The target is a CesT family type III secretion system chaperone from Burkholderiaceae, possibly a single domain of it: MIYKDVFDRLLDELASAIGMETLKFDDDGFCHITVDNEFPVSIRREHATQRLVILGQIAERLPGTVGQELLTAMLAQGLGPLRDNGIGIGYETSTENLILYRSIPLADLDLERFQATLGNFFETVKGWRQRLQTAQQSPGSAIETRRSDEIQIPSSRLL

The starting design is a 91-residue minibinder: SESLEERIRRIAEEKLAEAREEAGDDADAEYTYRERIELEDDGRPIEGFLMVSKKGGRFTAFVFYRPPSDDDDDDAAPRYTLNLFTADADD

Predicted structure:
Amino acid sequence: MIYKDVFDRLLDELASAIGMETLKFDDDGFCHITVDNEFPVSIRREHATQRLVILGQIAERLPGTVGQELLTAMLAQGLGPLRDNGIGIGYETSTENLILYRSIPLADLDLERFQATLGNFFETVKGWRQRLQTAQQSPGSAIETRRSDEIQIPSSRLL
Amino acid sequence: SESLEERIRRIAEEKLAEAREEAGDDADAEYTYRERIELEDDGRPIEGFLMVSKKGGRFTAFVFYRPPSDDDDDDAAPRYTLNLFTADADD
Repeated sequence: MIYKDVFDRLLDELASAIGMETLKFDDDGFCHITVDNEFPVSIRREHATQRLVILGQIAERLPGTVGQELLTAMLAQGLGPLRDNGIGIGYETSTENLILYRSIPLADLDLERFQATLGNFFETVKGWRQRLQTAQQSPGSAIETRRSDEIQIPSSRLL
Repeated sequence: SESLEERIRRIAEEKLAEAREEAGDDADAEYTYRERIELEDDGRPIEGFLMVSKKGGRFTAFVFYRPPSDDDDDDAAPRYTLNLFTADADD
């Protein structure tokens, strides 16, 4: 069997291992996965750079109000790619979505590392979606229930 | 009768427990398990796939399948469903 590159071999091994004939990609080269019936994730190979790119939507747009704690967390996440091919965060202007992304050289992957990479990515997306849902709850709720603001309720727990 | 979600959870949790016992105490050991599983949703058979792997002190199980659809849209982007389960190796 002749493979064009490591990614083609990885896909063939995955298809064989899961009993599927092939993973299917759309016209833009993405494979779309719904995780836990909650959130979409996409996988794409970047041919020019020979990297696996994983994308996950965490919000449809920026929250209307972004507090200093949330902003600091987003900026800290933004350094992830510089730390061991970690997960970054960005705003995609063409779709107006907040996304998490991870880009990993194909040379660093085998099937087991692919599985671990996906697992770590999915959990991180889930955490951010929960955090952003909390941040996007309206001030109307804050007006009615001042005790329920983040400072009062979570002050009894470590963050 | 057991729902699709309940069956997936049961299978994944059983395999995570088995993986933890099989891997033993070696934190550096890699672990990989793959199994084709048969699922059912509302009487319709579904072929699913279970993968279990270990990285560091954490086991992860993926249950991957293509949900049944009333596929009237042949050109729709392919849709896959993945359910993720994790277990820490008990210290």

The site combines the target's helices around Ile18 and Gln115, the loop containing Met20 and Leu23, and the strand from Cys31 to Val35. The binder's fourth strand pairs with that strand through backbone hydrogen bonds, while the rest of its sheet lies over the helices. All structures and changes in binding described here come from a computer model's assessment of predicted interfaces, not from measurement.

## Variant 1: position 55

K55E, in the binder's second strand, has a positive predicted effect. Lys55 has no consistent contact, and Glu55 only grazes the target's Ala116 and Asn120, while binder Phe49 gains contact with the target's Met20. So little direct contact does not explain the gain. The replacement is carried forward.

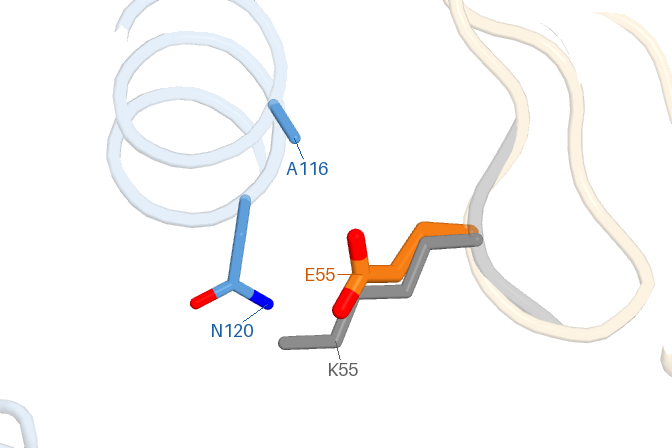
K55E near the target's Ala116 and Asn120, with the old binder overlaid on the new pose and the old side chain gray, the new one orange and target residues blue. Throughout, dashed lines are the polar contacts of just the one model drawn; the discussion ignores those that don't recur across predictions.

## Variant 2: position 64

For F64V, in the third strand, the predicted effect is negative. Phe64 rests against the target's Met20 and Ile33, whereas valine keeps no stable contact. It is also hydrophobic, but probably too short to reach this patch.

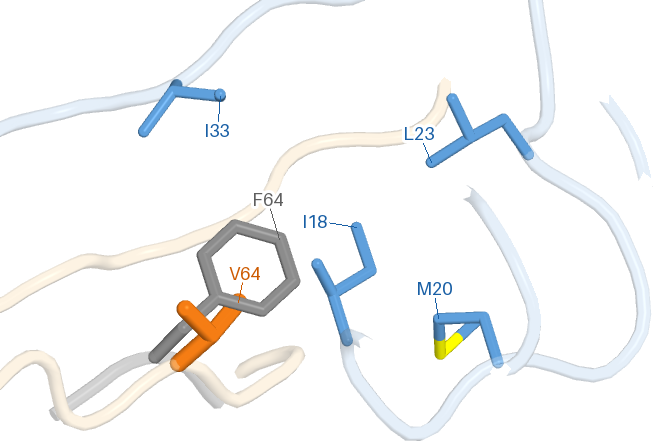
F64V with the target's Ile18, Met20, Leu23 and Ile33.

## Variant 3: positions 49, 51 and 81

Together, F49W, M51L and T81F have a negative predicted effect. In the second strand, Trp49 trades the target's Met20 for Ala17 and Ile18, hydrogen bonding to the latter's backbone, while Leu51 loosens methionine's contact with the target's Gln115. In the fourth strand, Phe81 meets the target's Thr34 and Asn37, where threonine made only light contact. The added bulk may fail to offset what is lost, but no replacement can be singled out.

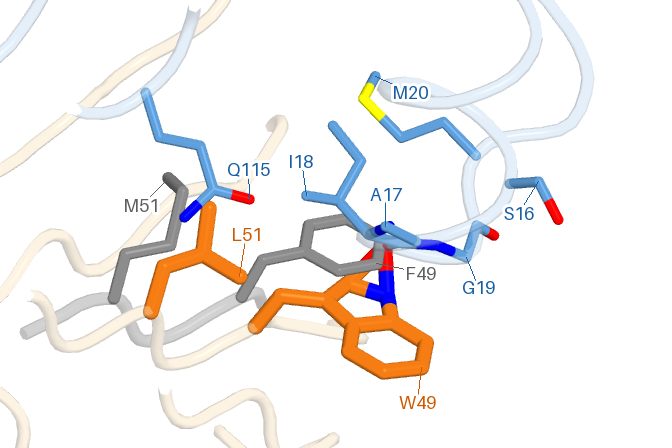
F49W and M51L with the target's Ser16 to Met20 and Gln115.

## Variant 4: positions 64, 80 and 81

The predicted effect of F64G, Y80F and T81Q is negative. Glycine gives up the target's Met20 and Ile33, as valine did. Phe80, in the fourth strand, lacks the hydroxyl that presumably bonds to the backbone of the target's Lys24, and both that bond and the pairing with the target's His32 disappear. Gln81 gains contact with the target's Asp36, apparently too little to compensate.

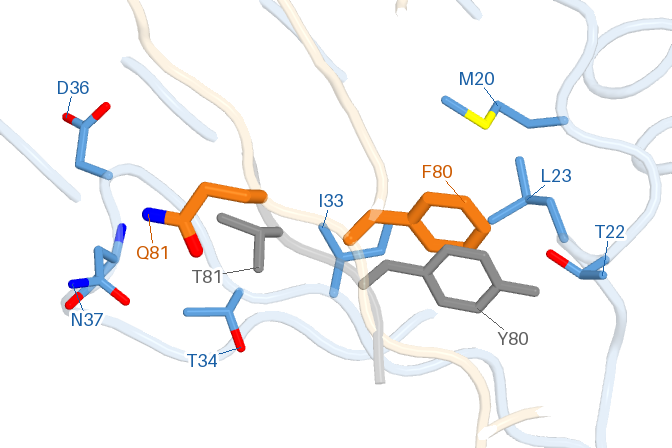
Y80F and T81Q with the target's Met20, Thr22, Leu23, Ile33, Thr34, Asp36 and Asn37.

## Variant 5: positions 61 and 79

Combining A61L and R79T gives a strongly positive predicted effect. Arg79, in the loop before the fourth strand, only brushes the target's His32; threonine settles against His32 and Ile33, although binder Tyr80 loses its contact with the latter. Threonine favors extended backbones and may steady the strand pairing. Position 61, in the third strand, has no lasting target contact before or after, so leucine could be acting through the binder's fold. Their contributions cannot be separated, and both join the best design so far.

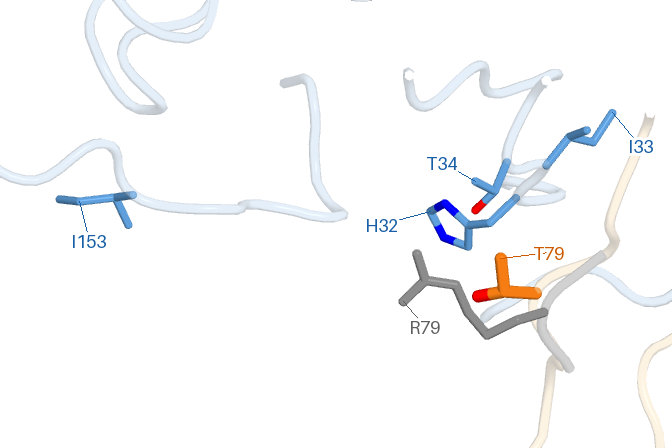
R79T with the target's His32, Ile33, Thr34 and Ile153.

## Variant 6: positions 53, 62 and 80

With S53A, F62Q and Y80F, the predicted effect is strongly negative, and the model cannot place the binder reliably. Ser53, in the second strand, had little contact to lose. Phe62, in the third, covered the target's Leu118, Gly119 and Phe122, a nonpolar surface that glutamine probably suits poorly. Removing the Tyr80 hydroxyl may add to the cost.

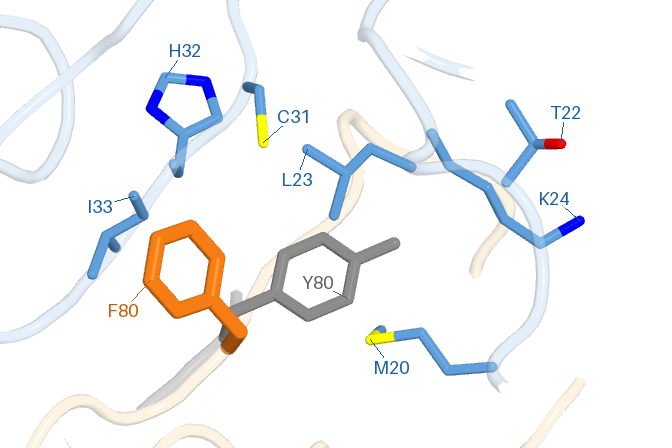
Y80F overlaid on the earlier design's pose, with the target's Met20, Thr22 to Lys24 and Cys31 to Ile33.

## Variant 7: positions 34 and 51

R34A with M51Q has a large negative predicted effect, leaving the binding mode uncertain. In the best design so far, first-strand Arg34 lies against the target's Leu111 and hydrogen bonds to Gln115, which binder Met51 also contacts. Alanine offers neither arginine's reach nor its polar tip, and glutamine makes position 51 more polar; either could matter.

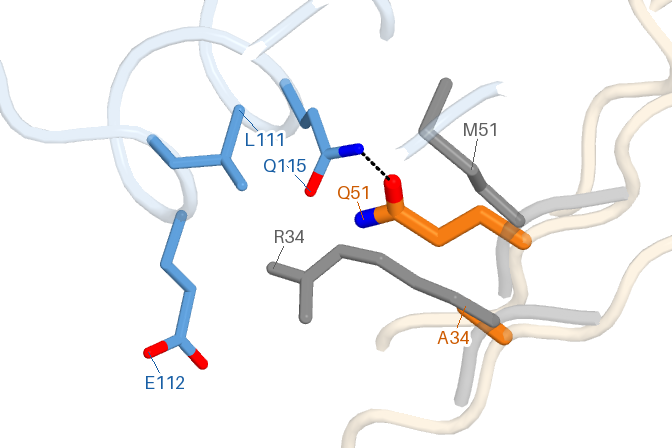
R34A and M51Q with the target's Leu111, Glu112 and Gln115.

## Variant 8: positions 34 and 77

The pair R34F and A77I is strongly negative in predicted effect, with no dependable pose. Phenylalanine supplies bulk but cannot reproduce arginine's hydrogen bond to the target's Gln115. Ala77, in a binder loop, sat against the target's Phe25 and Asp26, where a branched isoleucine might be crowded.

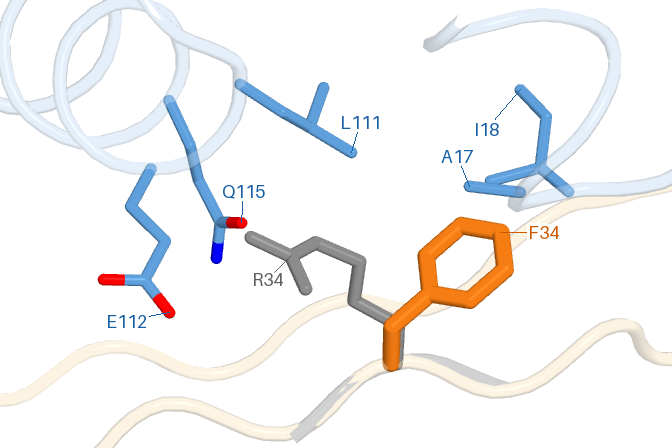
R34F overlaid on the earlier design's pose, with the target's Ala17, Ile18, Leu111, Glu112 and Gln115.

## Variant 9: positions 32 and 62

For T32R plus F62V, the prediction is a large negative effect and an unresolved complex. First-strand Thr32 was only just in contact with the target's Glu112 and Gln115. Arginine could in principle pair with that glutamate, but any benefit is outweighed, plausibly because valine cannot cover the target's Leu118, Gly119 and Phe122 as the ring did.

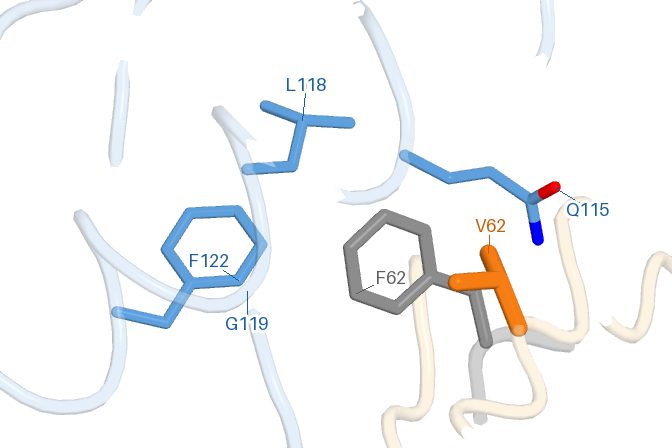
F62V with the target's Gln115, Leu118, Gly119 and Phe122.

## Variant 10: positions 62, 76 and 84

F62D, A76D and L84A produce a strongly negative predicted effect, and no trustworthy placement emerges. Aspartate at 62 would bring charge to a nonpolar surface, while alanine at 84, in the fourth strand, would shorten another side chain resting on the target's Phe122. Loop residue Ala76 had no regular contact, so its role is unclear.

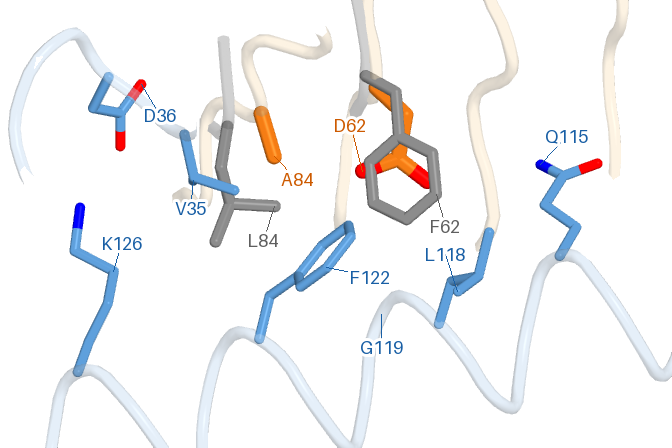
L84A and F62D overlaid on the earlier design's pose, with the target's Val35, Asp36, Gln115, Leu118, Gly119, Phe122 and Lys126.

## Variant 11: positions 34 and 51

When R34K accompanies M51K, the predicted effect is strongly negative and the pose uncertain. Lysine keeps the charge at 34 but lacks arginine's broad hydrogen-bonding group. At 51 it puts a charge where neutral methionine met the target's Gln115, which could also account for the result.

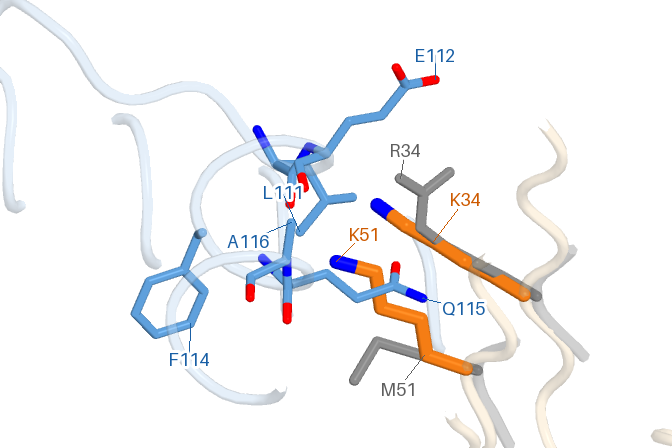
R34K and M51K overlaid on the earlier design's pose, with the target's Leu111, Glu112 and Phe114 to Ala116.

## Variant 12: positions 34 and 80

R34K and Y80F have a large negative predicted effect, again without a reliable complex. Both look conservative, yet each alters a likely hydrogen-bond donor: Arg34 bonded to the target's Gln115, and Tyr80 to the backbone of the target's Lys24. Neither replacement is tested alone, so their shares are unknown.

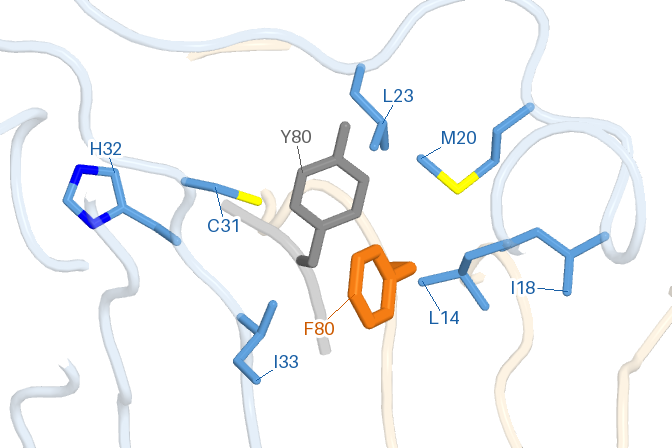
Y80F with the target's Leu14, Ile18, Met20, Leu23 and Cys31 to Ile33.

## Variant 13: positions 47, 53 and 84

The predicted effect of E47R, S53I and L84F is positive. In the second strand, Arg47 lies against the target's Ile18, where glutamate only skimmed Gly19. Ile53 turns serine's faint contact into packing with the target's Glu112, Gln115 and Ala116. Phe84 keeps the backbone bond to the target's Asp36 and extends leucine's contact with Phe122 to Gly119, Glu123 and Lys126.

Elsewhere, binder Thr32 and Arg36 gain hydrogen bonds to the target's Glu112 and Ser16, respectively, while binder Met51 loses its packing against Gln115. Fuller coverage of the helices probably explains the gain, and all three replacements are kept.

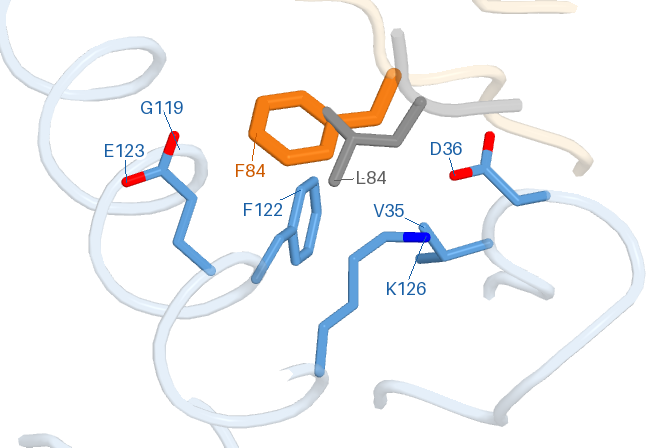
L84F with the target's Val35, Asp36, Gly119, Phe122, Glu123 and Lys126.

## Variant 14: position 34

On its own, R34L has a strongly negative predicted effect. Arginine's firm contact with the target's Leu111 becomes marginal, and binder Met51 shifts from the target's Leu14 to Gln115. Arg34 no longer bonds to Gln115 in the best design so far, so that bond cannot be its whole value. Its length and shape, perhaps with its charge near the target's Glu112, would fit all the results at this position.

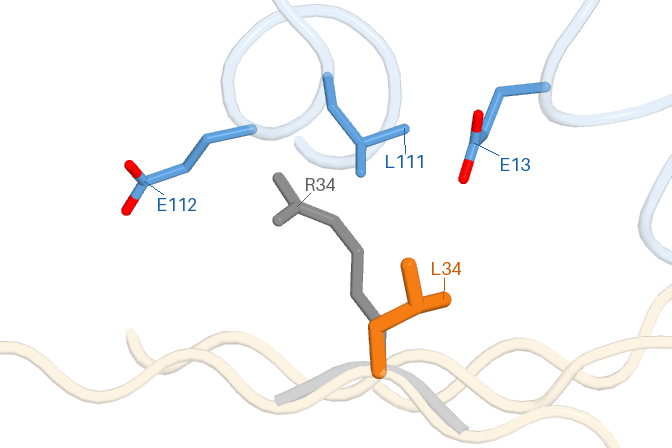
R34L with the target's Glu13, Leu111 and Glu112.

## Variant 15: positions 53 and 62

I53N with F62L yields a large negative predicted effect. Asparagine loses isoleucine's hold on the target's Glu112, Gln115 and Ala116. Leu62 retains the target's Phe122 but gives up Gln115, Leu118 and Gly119, and binder Arg36 and Arg47 also lose contacts. Both replacements uncover the same helix, the likely source of the penalty.

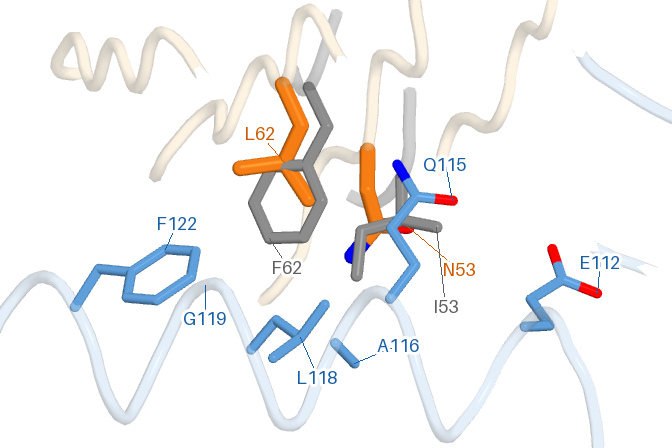
F62L and I53N with the target's Glu112, Gln115, Ala116, Leu118, Gly119 and Phe122.

## Variant 16: positions 36, 47 and 84

For R36L, R47V and F84L, the predicted effect is strongly negative. First-strand Leu36 keeps the target's Ala17 but loses the hydrogen bond to Ser16, and Val47 scarcely reaches the target's Ile18. Leu84 retreats to the target's Phe122, though its backbone bond survives. Shorter side chains seem to weaken both flanks of the interface together.

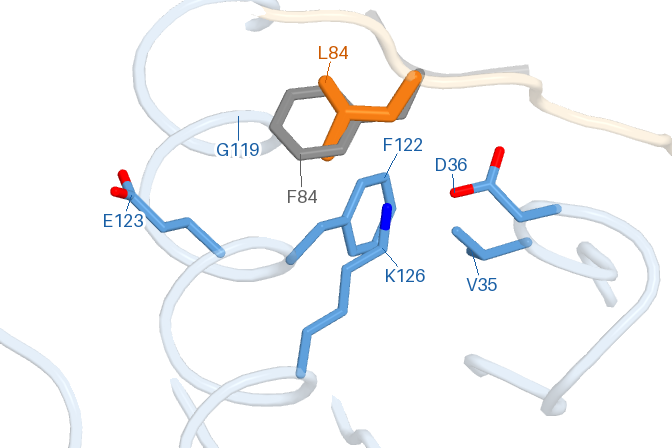
F84L with the target's Val35, Asp36, Gly119, Phe122, Glu123 and Lys126.

## What the target wants

Variant 13 is the best overall, carrying E47R, S53I, K55E, A61L, R79T and L84F. Its modelled interface is confident, and the predicted effect relative to the start is strongly positive.

Its sequence is: SESLEERIRRIAEEKLAEAREEAGDDADAEYTYRERIELEDDGRPIRGFLMVIKEGGRFTLFVFYRPPSDDDDDDAAPTYTLNFFTADADD

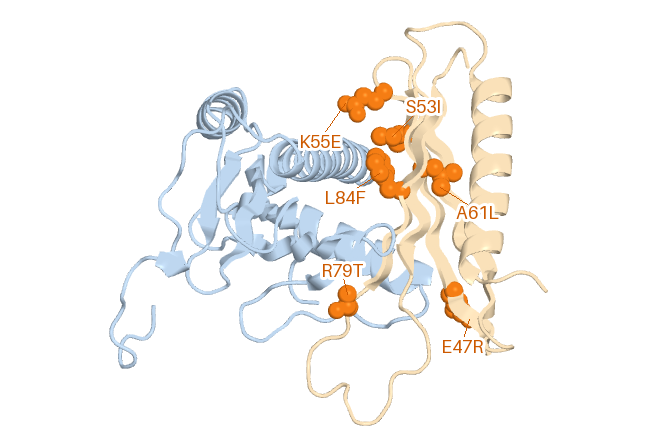
The whole final complex, with the target pale blue, the binder pale orange and side chains that differ from the start as orange spheres.

The predictions favor a binder that pairs its backbone, through positions 80, 82 and 84, with the target's His32, Thr34 and Asp36, and covers the neighboring surface with large side chains. Single replacements give the clearest support to binder Arg34, beside the target's Leu111, and Phe64, by the hydrophobic patch around the target's Ile18 and Leu23. Binder Glu55 also helps on its own, for no evident reason.

Combined replacements point to aromatic rings at binder positions 62 and 84 over the target's Gly119 and Phe122, a hydrophobic side chain at 53, and tyrosine at 80 to bond with the backbone of the target's Lys24. They also favor binder Thr79 together with Leu61, long arginines at 36 and 47, and keeping Phe49 and Met51 against the target's Leu14 and Leu111.

The predictions argue against shrinking binder position 64, making 62 smaller or polar, and substituting Arg34. Even mild-looking changes, such as lysine at 34 or removal of the Tyr80 hydroxyl, appear only in variants with a negative predicted effect.